# Variants of a minibinder against a bacterial ABC transporter ATP-binding protein

The target is a bacterial ABC transporter ATP-binding protein.

Target sequence: MSALLTLDGLGVTLDGAEGRELVEAVSFVLEPGERLGIIGESGSGKSVTALAILGLLAYPLQARGSAVLDTPSGPVEVVGASQRRLDGVRGSVVSAVFQEPLASLDPLMRVGKQLAWPLRQHLGLRGDALQRAVLDALADVQLPNPERIARSYIHEISGGQRQRVAIALALAGGPRLLIADEPTTALDVTVQAGVLDLLQREVTERGMSLIFISHDLPVISEVADRVLVMRQGRQVELAETAQLLREPAHPYTRTLVEASRELDAFLPASTGRAGRTEEGR

Starting binder sequence: MKKRENFDDPKDDLDDEEDVDRFVERNTEVFKKMIGLKDIFGGEMEEEMESFSRELVRLFARLFV

All structures and binding outcomes here are computer predictions, not measurements.

## p.Asp12Thr

The swap p.Asp12Thr is predicted to be neutral. Asp12, in the binder's N-terminal loop, rests against target Lys113, whereas threonine finds no lasting partner. Neighboring Asp13 also loses its salt bridge to target Arg120. Both contacts appear dispensable, and the starting design remains the incumbent, the best design so far.

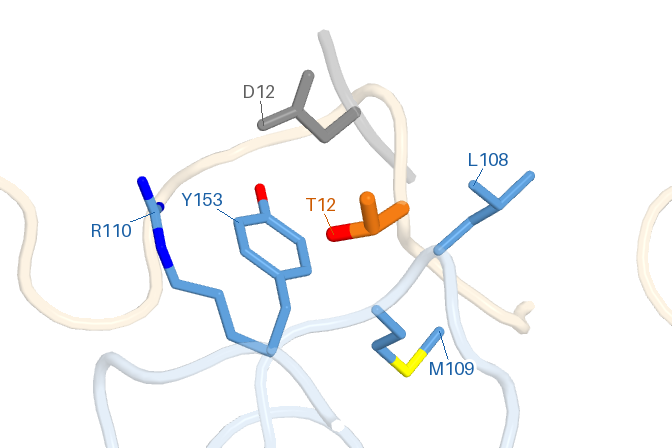
The p.Asp12Thr site, with the old binder overlaid on the new pose, the old side chain gray, the new one orange, and target Leu108, Met109, Arg110 and Tyr153 blue. Here and below, any dashes link polar atoms that lie close in one sampled model; the text goes by what most predictions agree on, which may be fewer bonds.

## p.Phe41Trp/p.Glu55Arg

Together, p.Phe41Trp/p.Glu55Arg are predicted to weaken binding. In binder helix 2, Phe41 touches target Leu14 and Pro60, but tryptophan keeps only Pro60. In helix 3, Arg55 trades glutamate's contact with target Ala58 for a hydrogen bond to the Tyr59 backbone. Binder Met45 also leaves target Leu14, so poorer cover of that leucine may contribute, although neither swap is tested alone.

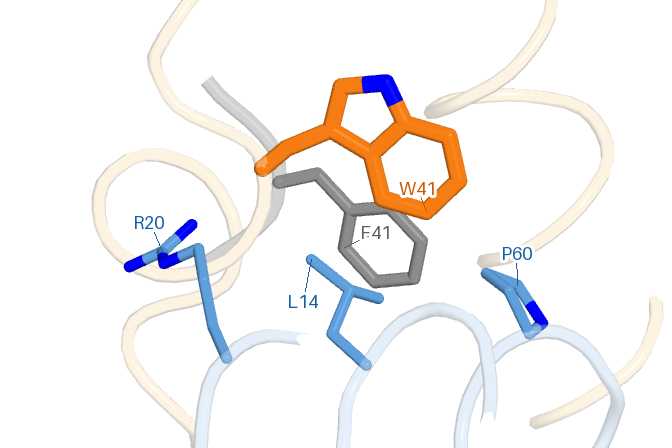
The p.Phe41Trp swap beside target Leu14, Arg20 and Pro60.

## p.Asn27Val

The p.Asn27Val mutant is predicted to be strongly deleterious. Asn27, in binder helix 1, hydrogen-bonds to the backbone of target Leu102. A valine side chain cannot make that bond, which may explain the loss, but the mutant cannot be placed reliably on the target, so its contacts are unknown.

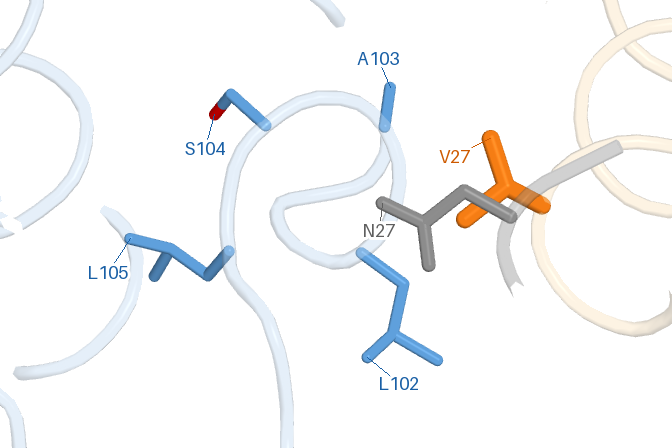
The p.Asn27Val swap with target Leu102, Ala103, Ser104 and Leu105.

## p.Phe64Tyr

Weaker binding is predicted for p.Phe64Tyr. At the end of binder helix 3, Phe64 sits against target Ser104, Leu169 and Ala170. Tyrosine loses Ala170 and adds a hydrogen bond to the backbone of target Ala96. That bond may not repay the cost of stripping water from a hydroxyl in this largely nonpolar site.

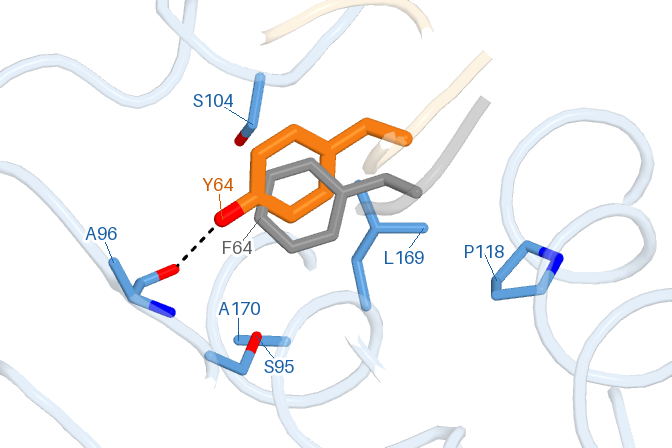
The p.Phe64Tyr swap among target Ala96, Ser104, Leu169 and Ala170.

## p.Phe31Tyr/p.Leu59Gln

The pair p.Phe31Tyr/p.Leu59Gln is predicted to leave binding about unchanged. In binder helix 1, Tyr31 keeps the ring's contact with target Ala103 and adds a hydrogen bond to its backbone. In helix 3, Gln59 preserves leucine's contacts with target Leu56 and Gln83 and bonds to Arg90. Losses elsewhere, including the salt bridge from binder Asp8 to target Arg120, may offset these gains. Neither swap is kept.

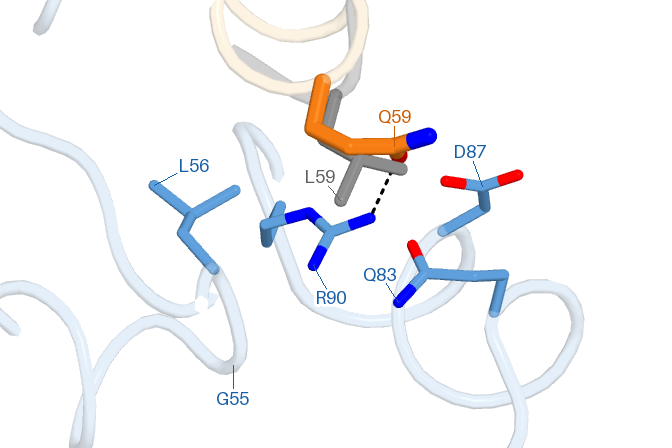
The p.Leu59Gln swap near target Leu56, Gln83 and Arg90.

## p.Phe64Ile

A neutral effect is predicted for p.Phe64Ile. Binder Ile64 retains target Ser104 and Leu169 and, like tyrosine, gives up Ala170. This suggests that the position needs no aromatic ring, and that tyrosine's penalty comes from its polarity or length. The incumbent stays.

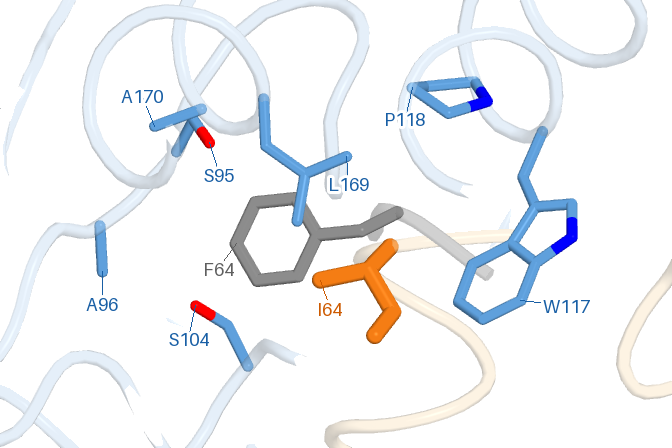
The p.Phe64Ile swap with target Ser104, Pro118, Leu169 and Ala170.

## p.Phe7Trp

On its own, p.Phe7Trp is predicted to make little difference. Binder loop residue Phe7 lies against target Gly112, Gln131, Val134, Leu135 and Ala150. Tryptophan drops Leu135, reaches Lys113, Ala116 and Leu130, and hydrogen-bonds to Gln131 and, through its backbone, Arg120. The site seems to accept either ring without rewarding the added contacts, and the swap is set aside.

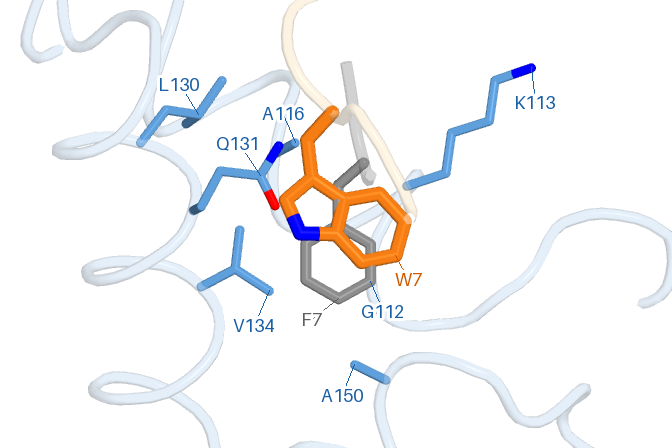
The p.Phe7Trp swap among target Gly112, Lys113, Ala116, Gln131 and Val134.

## p.Phe31Trp

The swap p.Phe31Trp is predicted to strengthen binding greatly. Where binder Phe31 touches only target Ala103, tryptophan also meets Phe98 and hydrogen-bonds to the Ala103 backbone. Binder Asn27 gains a bond to the backbone of target Leu105, and binder Phe60 reaches target Leu56.

The indole offers both a broad nonpolar face and an NH donor. Tyr31 also bonds to Ala103 in its neutral double mutant, so the reach to Phe98 may be what sets tryptophan apart. This mutant becomes the incumbent.

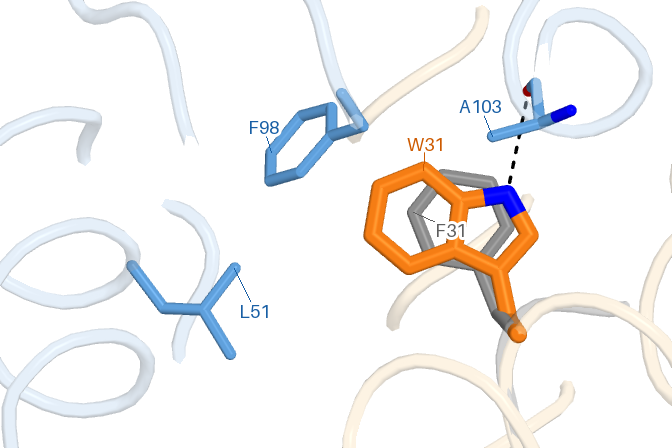
The p.Phe31Trp swap beside target Leu51, Phe98 and Ala103.

## p.Phe7Trp/p.Asp19Phe

Added to the Trp31 design, p.Phe7Trp/p.Asp19Phe is predicted to be beneficial. In binder helix 1, Asp19 only grazes target Trp117, while phenylalanine lies against both Trp117 and Met109, nonpolar partners better suited to a ring than to a carboxylate. Binder Trp7 adds contacts with target Arg110, Ala150 and Arg151 but lacks the backbone bond to Arg120 that Phe7 makes in this background.

The earlier neutrality of p.Phe7Trp points toward Phe19, although the background differs and the swaps may cooperate. Both are carried forward.

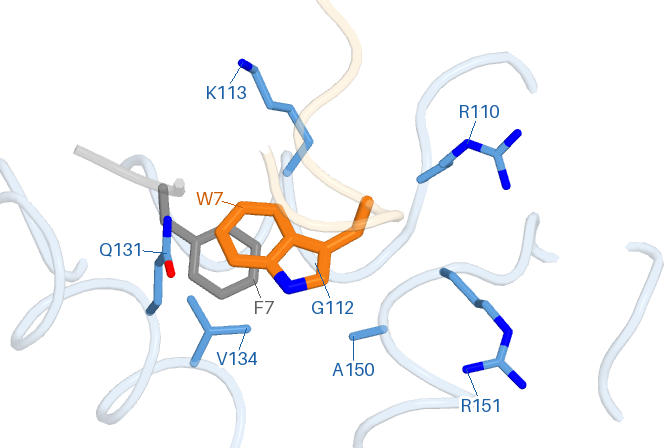
The p.Phe7Trp swap, with the old binder overlaid on the new pose, near target Arg110, Lys113, Ala150 and Arg151.

## p.Phe52Leu/p.Leu63Glu

Binding is predicted to weaken sharply with p.Phe52Leu/p.Leu63Glu, both in binder helix 3. Leu52 keeps phenylalanine's contacts with target Ala58, Pro60 and Leu61. Binder Leu63 fits against target Arg90, Gly91 and Ser95, and its backbone bonds to His122. Of these, glutamate retains only Arg90, forming a salt bridge but also approaching the negative charge of target Asp87. Repulsion and lost packing plausibly outweigh the bridge, though the smaller Leu52 may contribute.

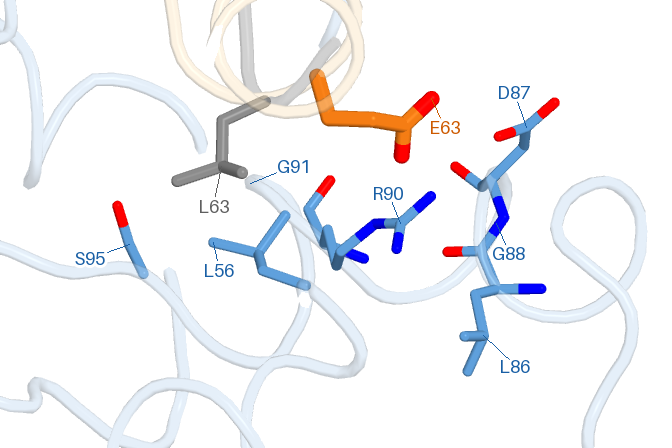
The p.Leu63Glu swap among target Asp87, Arg90, Gly91 and Ser95.

## p.Asp16Ala/p.Phe19Tyr

The helix 1 mutant p.Asp16Ala/p.Phe19Tyr is predicted to be deleterious. Binder Asp16 skims target Trp117, Arg120 and Gln121, and alanine brushes only Trp117. Binder Tyr19 holds Trp117 but loses target Met109. The hydroxyl may suit this nonpolar patch poorly, or removing a negative charge near Arg120 may matter.

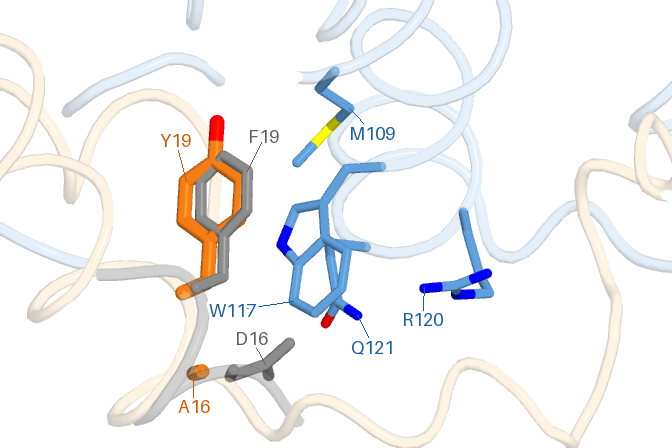
The p.Asp16Ala/p.Phe19Tyr swaps with target Met109, Trp117, Arg120 and Gln121.

## p.Leu14Tyr/p.Ile40Glu

Much weaker binding is predicted for p.Leu14Tyr/p.Ile40Glu. Binder loop position 14 still touches target Trp117, and position 40, in helix 2, keeps its backbone bond to target Arg20 and its contact with Leu22. These unchanged contacts do not explain the drop. Placing a charge against leucine is one possible cost, and fitting a bulkier ring beside Trp117 is another.

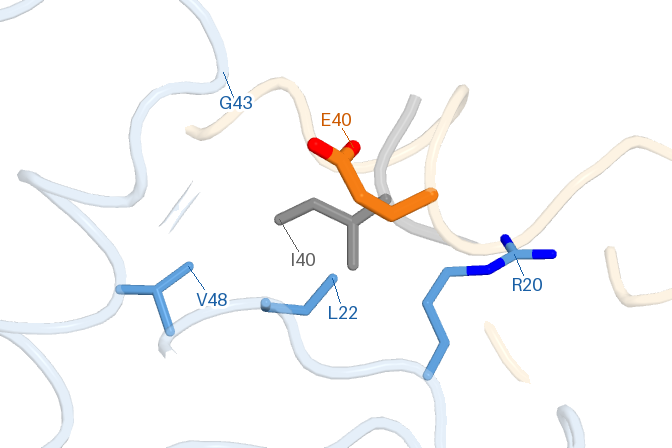
The p.Ile40Glu swap near target Arg20, Leu22 and Val48.

## p.Phe60Ile

The single swap p.Phe60Ile is predicted to be highly deleterious. From binder helix 3, Phe60 spans target Leu56, Phe98 and Ser104, whereas isoleucine reaches only Leu56 and Phe98. A shorter, branched side chain probably fills this space less well and forfeits aromatic packing with Phe98, in contrast to the same tolerated swap at position 64.

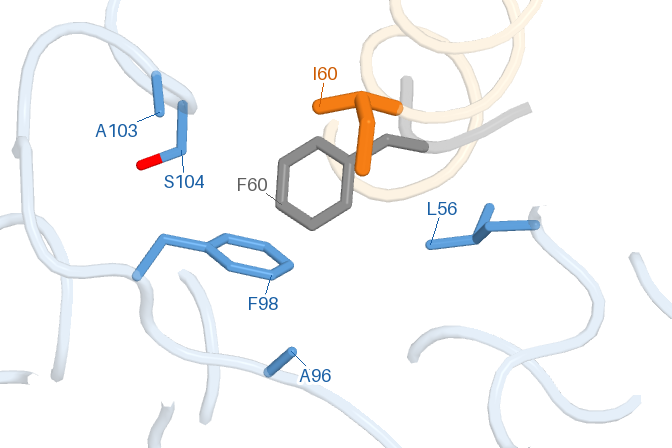
The p.Phe60Ile swap among target Leu56, Phe98 and Ser104.

## p.Asp8Asn/p.Glu55Asp

In combination, p.Asp8Asn/p.Glu55Asp are predicted to weaken binding. In the binder loop, uncharged Asn8 cannot keep aspartate's salt bridge to target Lys113. In helix 3, the shorter Asp55 scarcely reaches target Ala58, against which glutamate rests. Either loss could account for the result.

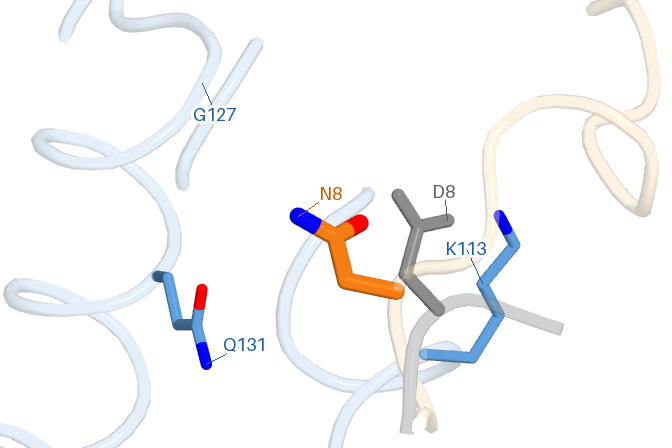
The p.Asp8Asn swap beside target Lys113, Gly127 and Gln131.

## p.Asn27Tyr

The p.Asn27Tyr mutant is predicted to weaken binding severely. Binder Tyr27 still hydrogen-bonds to the backbones of target Leu102 and Leu105, and adds packing against them and Pro107, so the local contacts do not explain the loss. Contacts of the binder's N-terminal loop shift, as they do in several other mutants. Together with the valine result, this suggests that the site needs a side chain both compact and polar.

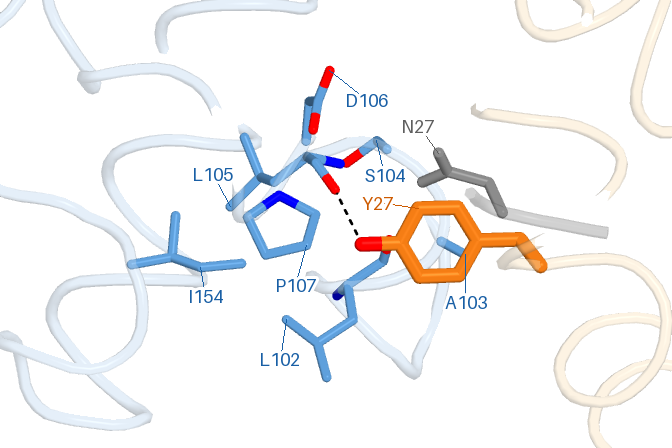
The p.Asn27Tyr swap with target Leu102, Leu105 and Pro107.

## p.Phe7Trp/p.Asp19Phe/p.Phe31Trp

The best design of the series carries these three swaps and is predicted to bind far more strongly than the start, with a confidently modelled interface.

Final binder sequence: MKKRENWDDPKDDLDDEEFVDRFVERNTEVWKKMIGLKDIFGGEMEEEMESFSRELVRLFARLFV

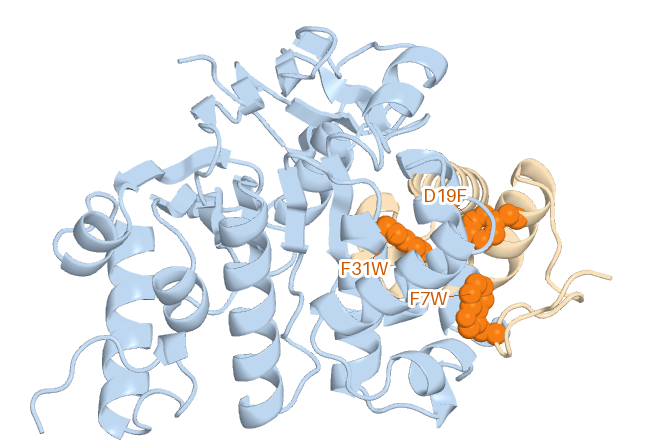
The whole final complex, with the target pale blue, the binder pale orange and the side chains of p.Phe7Trp/p.Asp19Phe/p.Phe31Trp as orange spheres.

The predictions most clearly favor three binder residues around target Phe98 and Leu102 to Leu105: tryptophan at 31 for packing and a hydrogen bond, compact asparagine at 27 to bond with the target backbone, and phenylalanine at 60. With less certainty, paired swaps support phenylalanine at 19 against target Met109 and Trp117, and keeping binder Asp8, Ile40, Phe41, Glu55 and Leu63. Position 7 accepts phenylalanine or tryptophan, and position 64 phenylalanine or isoleucine.

The predictions disfavor valine or tyrosine at 27, isoleucine at 60, tyrosine at 64 and, tentatively, negative charges at 40 and 63. They appear to reward side chains that match a site's size and polarity more than those that simply add a hydrogen bond or salt bridge.